The binder covers a mixed surface on its target, a DUF3240 domain-containing protein from Gammaproteobacteria. A greasy, proline-bearing helical stretch forms the middle, and charged residues lie around it. All structures and all binding changes described here are the output of a computational model; nobody has observed them in an experiment.

Target sequence: MTDPRLLTLLAPRERRDDFVDALMSRDDLSGFTLLPALGFSREHSHFSIPEQVAGYREFDRFEVLVEALDLPPLLEHLSASCGRERLRYWVSRVTAEGHLPVPS

Starting binder, 82 residues: SRLRNLLVVRNYFNGGRASDSAELVFEDVDEDFADRLVDRFRSEGYRVEEKVEETDDAIITTYTVYRGDEVAATLVYIEPKN

Predicted structure:
């Protein structure tokens, strides 16, 4: 990659298949990783009743290593797949990326 | 000149409201980067319209990216004046 960026997206656990499908539909991605996560928030208005009692919601943390030029179309694609939900994401600069073993 | 241009990308949620959008800033980009990004949106089926404005300090090119009749994104390319 020339200018790698890391997109991190938190999606509700119940939306996993939708976001896996959305990411898999992109032929400009080499892949992504998915980590189960628990989200803790002081504001629970969008949580279900069991989640409001527990104080957390189950999320999937998607991590997508992507070229900077590909990132805005990817964000728009994922936005179209969200429906009416607002999902937390952030983008990180990546100092270096590659595959092991390192070429000589 | 070594002065660098900016590209500000705003992705809209919920029908293009600014309060429901996210902003991504690309620093140290050139005109070719902006052109290539527009081409990427067009190749994915988006309609993109362009408007050029001039201020005292910059030439500003705004690209409006449409999905159907709704604004999906805006790309604002800012070229500082000497």
């Amino acid at each position: 990659m020339t200018d790698p960026r890391l997109l991190t997206l938190l999606a509700p656990r119940e939306r996993r298949d939708d976001f896996v499908d959305a990411l898999m539909s992109r032929d400009d991605l080499s892949g992504f990783t998915l980590l189960p996560a628990l989200g803790f928030s002081r504001e629970h208005s969008h949580f279900s009743i069991p989640e409001q009692v527990a104080g957390y919601r189950e999320f999937d943390r998607f991590e997508v290593l992507v070229e900077a030029l590909d990132l805005p179309p990817l964000l728009e694609h994922l936005s179209a797949s969200c429906g009416r939900e607002r999902l937390r994401y952030w983008v990180s600069r990546v100092t270096a990326e590659g595959h092991l073993p390192v070429p000589s | 000149s070594r002065l660098r241009n900016l590209l500000v990308v705003r992705n809209y949620f919920n029908g293009g409201r600014a309060s429901d959008s996210a902003e991504l800033v690309f620093e140290d980009v050139d005109e070719d980067f902006a052109d290539r990004l527009v081409d990427r949106f067009r190749s994915e089926g988006y309609r993109v319209e362009e408007k050029v404005e001039e201020t005292d300090d910059a030439i500003i090119t705004t690209y409006t990216v449409y999905r159907g009749d709704e604004v999906a994104a805006t790309l604002v390319y800012i070229e500082p004046k000497n």

On the target, L69, P72 and P73 form the center of the patch, with A68, L71, E76 and S79 nearby. Loop residues R26, D28 and R86 add charge, and Y89 adds an aromatic ring. The starting binder, the first reference, meets this surface with two strands, a loop and a helix. From its strands, V9 and F26 reach P72, F26 also covers A68, L24 meets L71, F13 meets S79, and N11 hydrogen-bonds to E76. From its helix, F33, R36, L37 and F41 cover the greasy center, while R40 pairs with target D28 and D70, and E44 with target R26. In the loop, D20 pairs with target R86 and A22 rests on Y89.

## Candidate 1: N11R

N11 sits on the binder's first strand, where it hydrogen-bonds to target E76. The mutation replaces this small polar side chain with a long, positively charged one. The candidate is predicted to bind worse than the reference, which stays unchanged. The model gives no placement it trusts for R11, so the contacts do not explain the result; an arginine near an acidic E76 looks reasonable on charge alone.

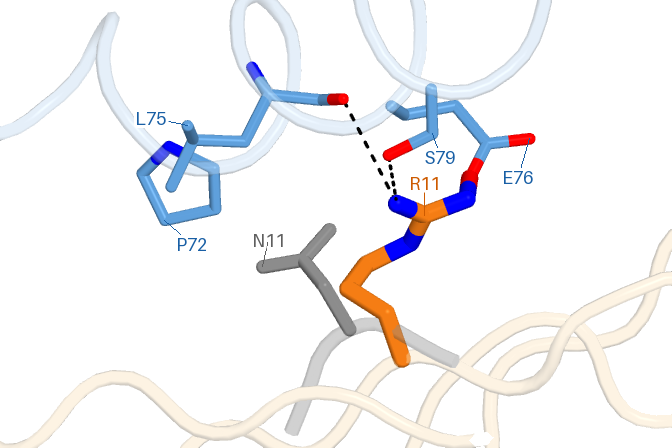
Close-up of N11R, with the old side chain in gray, the new one in orange and target residues P72, L75, E76 and S79 in blue. The close-ups each come from a single predicted structure, whose polar contacts are dashed; only those that persist from model to model count as bonds in the text.

## Candidate 2: F33V

F33, on the binder's helix, lays its aromatic ring against target L69. Valine keeps the greasy character but is much smaller. Predicted affinity decreases, and the reference stands. No reliable pose comes with V33; a likely reason is that the shorter side chain covers less of L69.

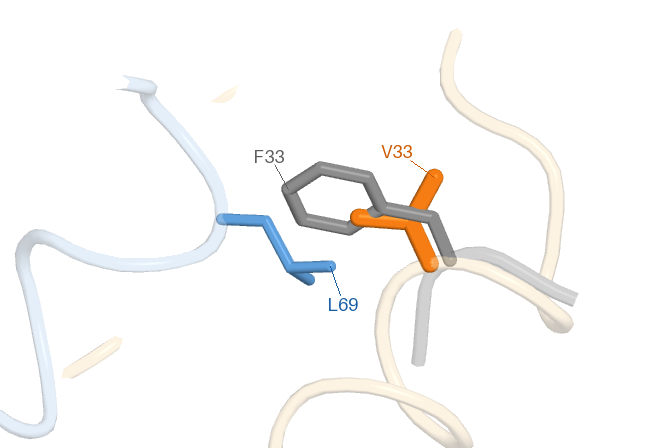
Close-up of F33V near target L69, with the variant laid onto the earlier design's pose.

## Candidate 3: R36G

One turn along the same helix, R36 also rests on target L69, using the length of its side chain. Glycine has no side chain at all. By the computed score this candidate is inferior, and the reference is kept. The new interface is not resolved with confidence, but losing the cover over L69 probably contributes.

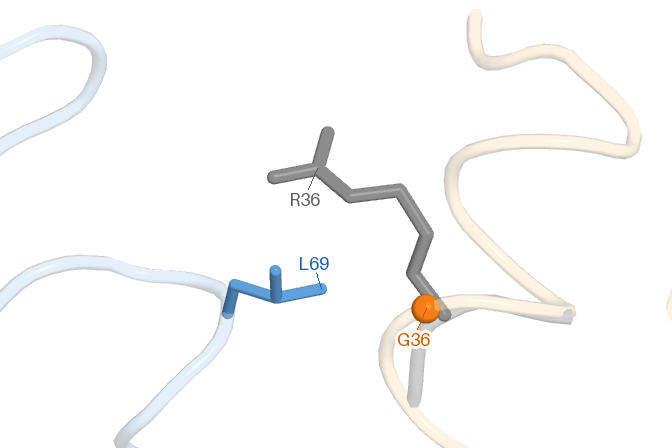
Close-up of R36G near target L69.

## Candidate 4: N11T, F33S, L37K

Three mutations arrive together. N11 hydrogen-bonds to target E76, F33 covers L69, and L37 nestles against L69, P72 and P73. The replacements are a small polar threonine, a small polar serine and a charged lysine. The combination is expected to reduce affinity, so the reference does not change. Its contacts cannot be read reliably, nor can the loss be divided among the three. Putting polar and charged groups against a greasy patch is the plausible problem.

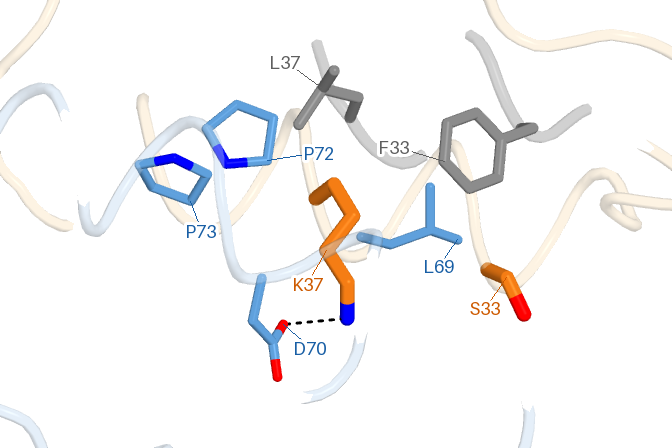
Close-up of L37K and F33S, with target residues L69, D70, P72 and P73.

## Candidate 5: A22T, E23D, T55R

These mutations lie at the edge of the interface. A22, in a loop, rests on target Y89; its neighbor E23 only grazes that residue; T55, on a strand, has no steady contact with the target. The candidate is predicted to bind far better and becomes the new reference, carrying T22, D23 and R55 forward. Yet T22 now only brushes Y89, and neither D23 nor R55 holds a steady contact. Elsewhere, the unchanged F26 gains contact with target R5. That is too little to explain so large a gain, and no single mutation can be credited.

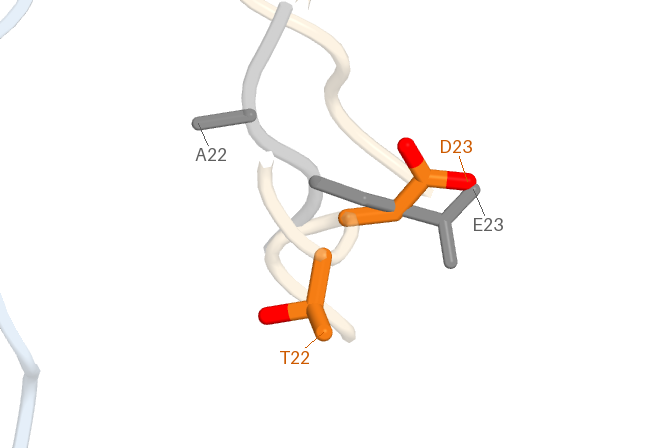
Close-up of A22T and E23D, with the old binder laid onto the new pose and no target residue close enough to be drawn.

## Candidate 6: N11D, E27Q, R36E

In the current reference, N11 touches target L75 and E76 and hydrogen-bonds to E76. E27, on a strand, lightly touches target R93, and R36 covers L69. Two of the mutations introduce an acid, and the third removes one. Predicted affinity falls sharply, and the reference holds. No trustworthy contacts emerge; an acid at position 11, close to the acidic E76, may well be repelled.

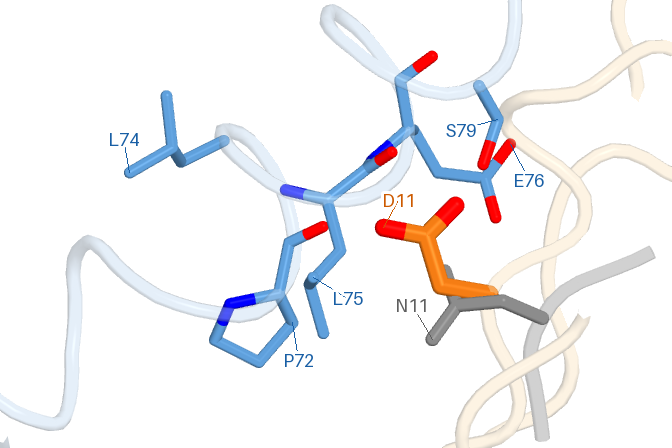
Close-up of N11D, with the variant laid onto the earlier design's pose and target residues P72, L74, L75, E76 and S79.

## Candidate 7: F33M, L37Y, F41H

All three mutations fall on the helix. F33 covers target L69, L37 fits against L69, P72 and P73, and F41 lies over P72, P73 and E76. Methionine, tyrosine and histidine are all sizeable, but their shapes and polarity differ from the originals. The candidate is far inferior by the computed score, leaving the reference in place. The model settles on no dependable pose. Perhaps the more polar tyrosine and histidine suit the proline surface less well, though the three effects cannot be separated.

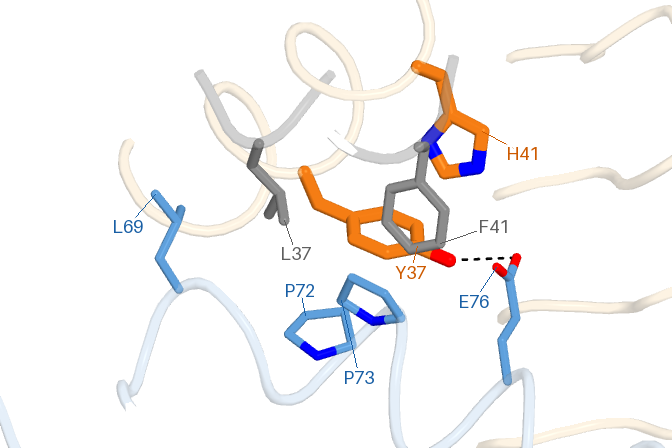
Close-up of L37Y and F41H, with target residues L69, P72, P73 and E76.

## Candidate 8: S19G, F26L, L37A

S19, in a loop, just grazes target R86. F26, on a strand, spans R5, A68 and P72, and L37 fits against L69, P72 and P73. Each mutation trims its side chain. The model expects a large reduction in affinity, and the reference remains. Contacts for the shortened residues are uncertain; less greasy surface at positions 26 and 37 is a sensible suspect.

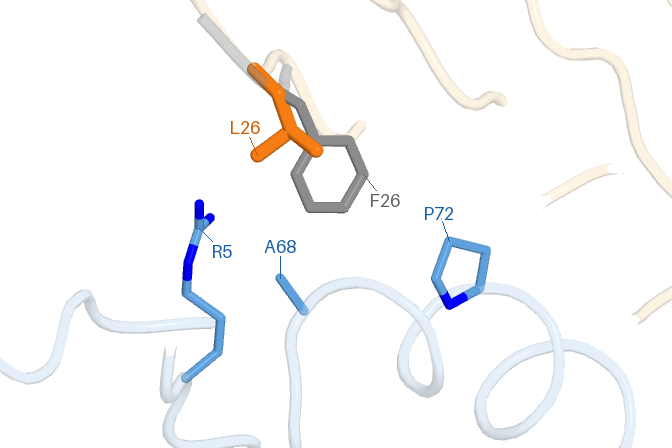
Close-up of F26L, with the variant laid onto the earlier design's pose and target residues R5, A68 and P72.

## Candidate 9: L24F, F26M, R40D

L24 and F26 are strand neighbors: L24 meets target L71 and V91, while F26 meets R5, A68 and P72. On the helix, R40 forms salt bridges with D28 and D70, despite lying close to the like-charged R26. The candidate is predicted to bind much worse, and the reference is retained. It yields no clear picture of the new contacts. Reversing the charge at position 40 would set an acid against two target acids, a likely contributor.

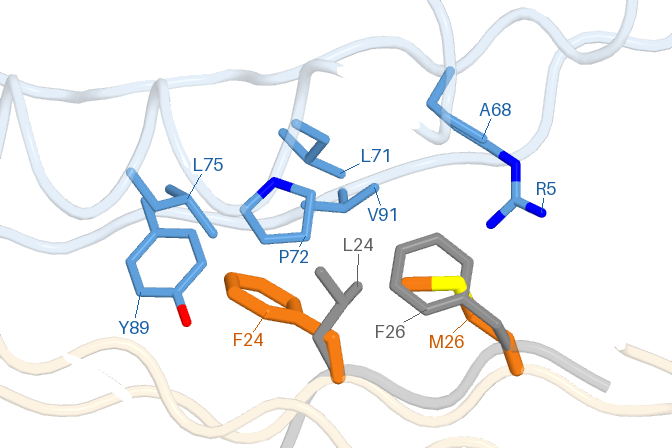
Close-up of L24F and F26M, with the variant laid onto the earlier design's pose and target residues R5, A68, L71, P72, L75, Y89 and V91.

## Candidate 10: F13L, L24M, L37K

F13, on the first strand, rests on target S79. L24 touches L71 and V91, and L37 fits against L69, P72 and P73. Two mutations exchange one greasy side chain for another; the third brings in a charge. Predicted affinity decreases by a large margin, so the reference carries on. The model is unsure where the new side chains go. Lysine's charge among L69, P72 and P73 is the most obvious mismatch, but the others may share the blame.

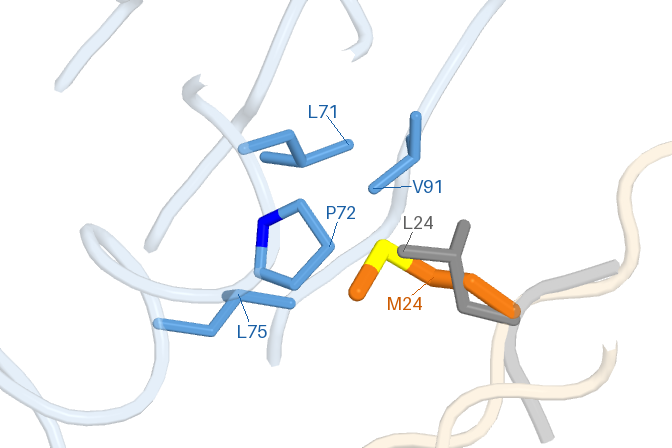
Close-up of L24M, with the variant laid onto the earlier design's pose and target residues L71, P72, L75 and V91.

## Candidate 11: N11H, F33L, A73D

N11 touches target L75 and hydrogen-bonds to E76, F33 covers L69, and A73, on a late strand, sits against E76. The mutations bring a ring to position 11, a smaller greasy group to 33 and an acid to 73. This trio is far worse in the model's ranking, and the reference is untouched. No firm contacts can be assigned. An aspartate at 73 would probably be repelled by E76, though its share of the loss is unknown.

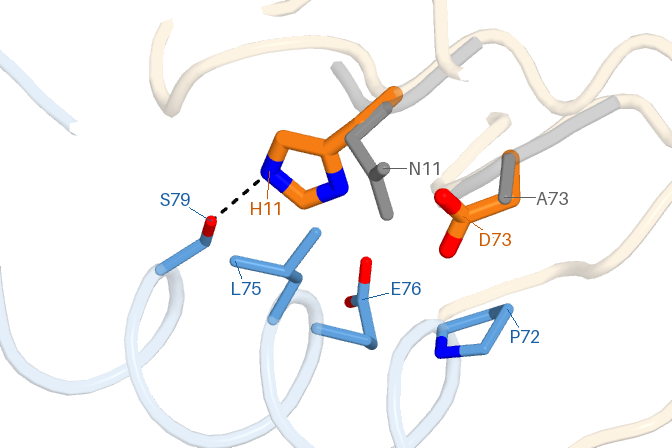
Close-up of N11H and A73D, with target residues P72, L75, E76 and S79.

## Candidate 12: S21V, R40K, F41M

S21, in the loop, lightly touches target Y89. R40 pairs with D28 and D70, and F41 covers P72, P73 and E76. Lysine keeps the positive charge, while methionine keeps the greasy character but loses the ring. A large drop in affinity is predicted, and the reference stays. The resulting interface is not modelled with confidence. Since charge is preserved at 40, losing the aromatic ring at 41 is one possible cause.

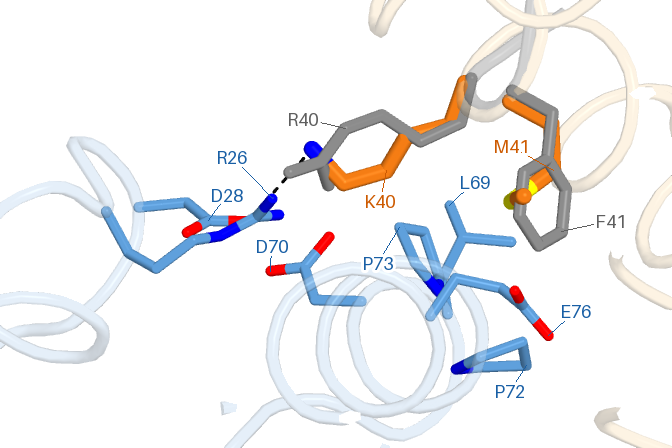
Close-up of R40K and F41M, with target residues R26, D28, L69, D70, P72, P73 and E76.

## Candidate 13: A73V

This mutation tests position 73 alone. A73 lies against target E76, and valine is only modestly larger and equally nonpolar. The candidate is expected to bind far less well, so A73 remains in the reference. V73 has no pose the model stands behind; the extra bulk may crowd a tight spot.

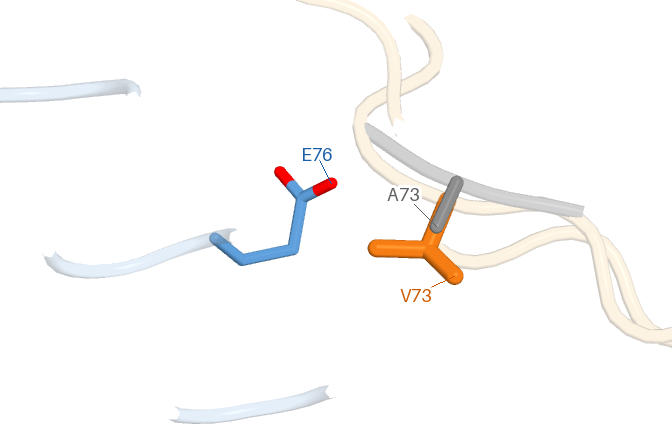
Close-up of A73V near target E76, with the variant laid onto the earlier design's pose.

## Candidate 14: F13P

F13 rests on target S79 from the first strand. Proline removes the aromatic ring and also restricts the backbone. By the computed score the candidate is far inferior, and the reference keeps F13. With no credible placement for P13, the cause may lie in the binder itself, because proline generally fits poorly within a strand.

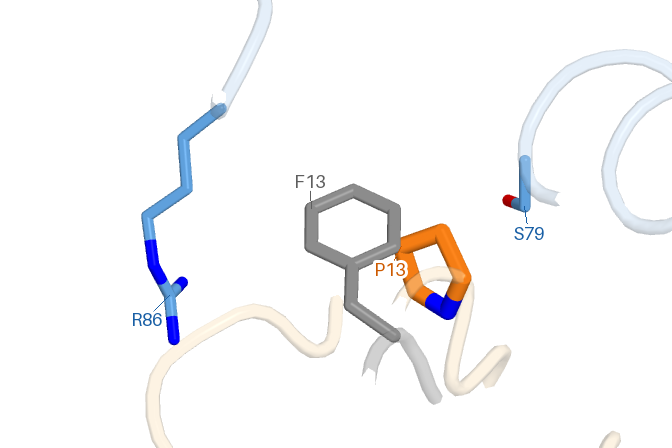
Close-up of F13P, with the variant laid onto the earlier design's pose and target residues S79 and R86.

## Candidate 15: N11R

Position 11 receives arginine again, now alongside T22, D23 and R55. The asparagine touches target L75 and E76 and hydrogen-bonds to E76. This time the candidate is predicted to bind far better, and it becomes the reference. R11 rests on L75, forms a salt bridge with E76 and hydrogen-bonds to S79, while binder E44 no longer sits close to the like-charged D28. Opposite charge at E76 plausibly helps, but the same mutation is predicted to hurt in the starting binder, so its benefit seems to depend on the surrounding sequence. The contacts do not show how.

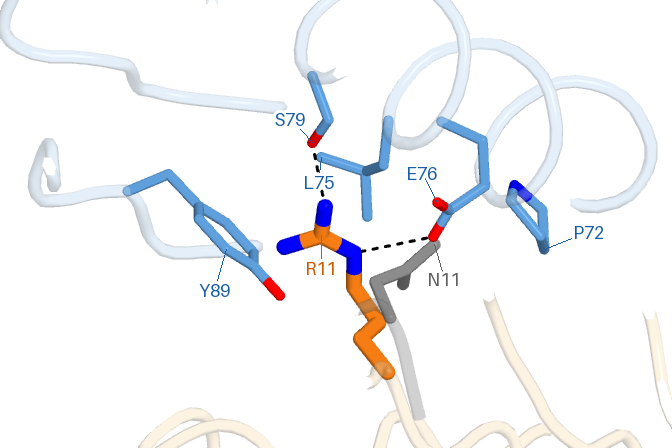
Close-up of N11R, with target residues P72, L75, E76, S79 and Y89.

## Candidate 16: R36F, E44S, A72L

R36 covers target L69, E44 forms a salt bridge with R26, and A72, on a late strand, grazes E76. The mutations put a ring at 36, a small polar group at 44 and a larger greasy one at 72. Affinity is predicted to fall steeply, and the reference survives. The new contacts are unclear. Serine cannot replace the charge that E44 offers R26, which may be part of the loss.

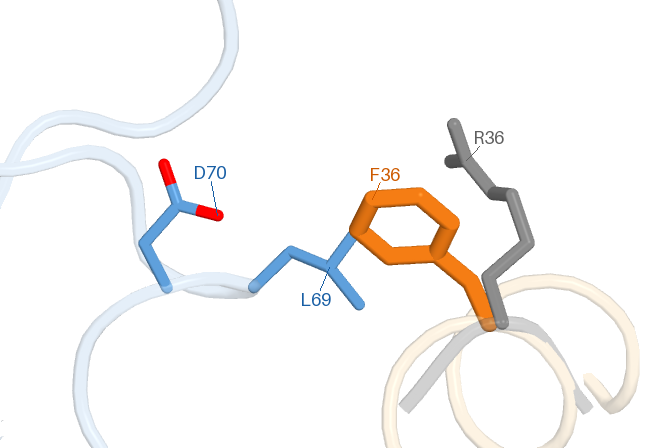
Close-up of R36F, with the variant laid onto the earlier design's pose and target residues L69 and D70.

## Candidate 17: R11M

R11 touches target L75, pairs with E76 and hydrogen-bonds to S79. Methionine is also long, but uncharged. The candidate is predicted to bind worse, so R11 stays in the reference. Here the pose is clear: M11 reaches P72, L75 and E76, and F13 touches L75, S79 and Y89. Against that, L24 loses V91 and E27 loses its salt bridge with R93. Greasy contact apparently does not make up for the lost charge pairing.

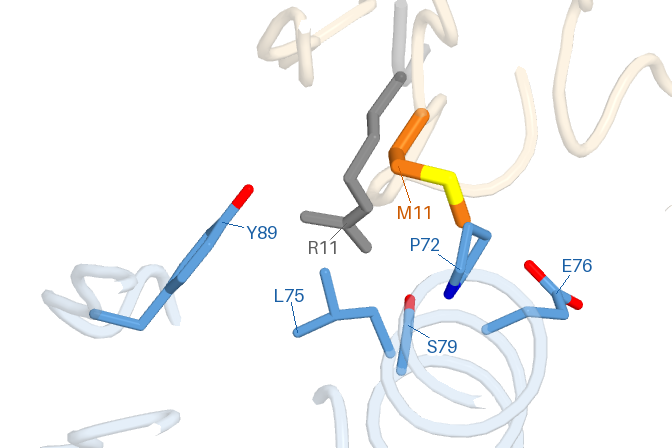
Close-up of R11M, with target residues P72, L75, E76, S79 and Y89.

## Candidate 18: E27I, F33L, L37Y

E27 forms a salt bridge with target R93, F33 covers A68 and L69, and L37 fits against L69, P72 and P73. Isoleucine removes a charge, leucine removes a ring, and tyrosine adds bulk and a polar group. The combination is far inferior by the computed score, and the reference is unchanged. Its contacts remain unresolved; losing the charge opposite R93 is one likely cost among three changes.

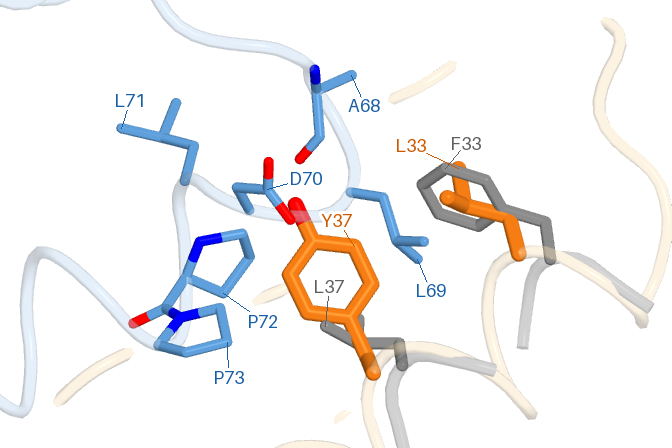
Close-up of L37Y and F33L, with the variant laid onto the earlier design's pose and target residues A68, L69, D70, L71, P72 and P73.

## What this target wants from a binder

The best predicted design is the reference set by candidate 15, which differs from the starting binder by N11R, A22T, E23D and T55R.

Final binder: SRLRNLLVVRRYFNGGRASDSTDLVFEDVDEDFADRLVDRFRSEGYRVEEKVEERDDAIITTYTVYRGDEVAATLVYIEPKN

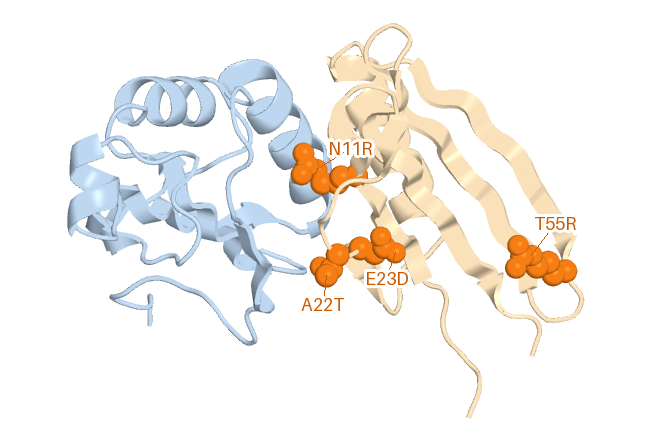
The whole final complex, with the target in pale blue, the binder in pale orange and the side chains that differ from the start as orange spheres.

The predictions favor a greasy, well-filled center. Binder F33, L37 and F41 cover target A68, L69, P72 and P73, and F26 and L24 extend that cover to R5, L71 and V91. No replacement tried at these five positions is predicted to help, whether smaller, polar or merely different in shape. Only F33V was tested alone, however, so the evidence for the other four is shared with accompanying mutations.

Around this center, the predictions favor charges that oppose the target's: R40 toward D28 and D70, E44 toward R26, D20 toward R86, and E27 toward R93. Changes at 40, 44 and 27 came only in losing combinations, and D20 was never varied. R36 is best kept for its cover over L69, since glycine alone is predicted to weaken binding there.

Position 11 favors arginine, facing E76 and S79, but only in the background that also carries T22, D23 and R55. Those three mutations are worth keeping as a set, as their individual roles are unknown. Near E76, small A73 is preferred to valine, and on the first strand F13 is preferred to proline. The predictions advise against acids beside E76, charge or polarity in the greasy center, and trimming the side chains that fill it.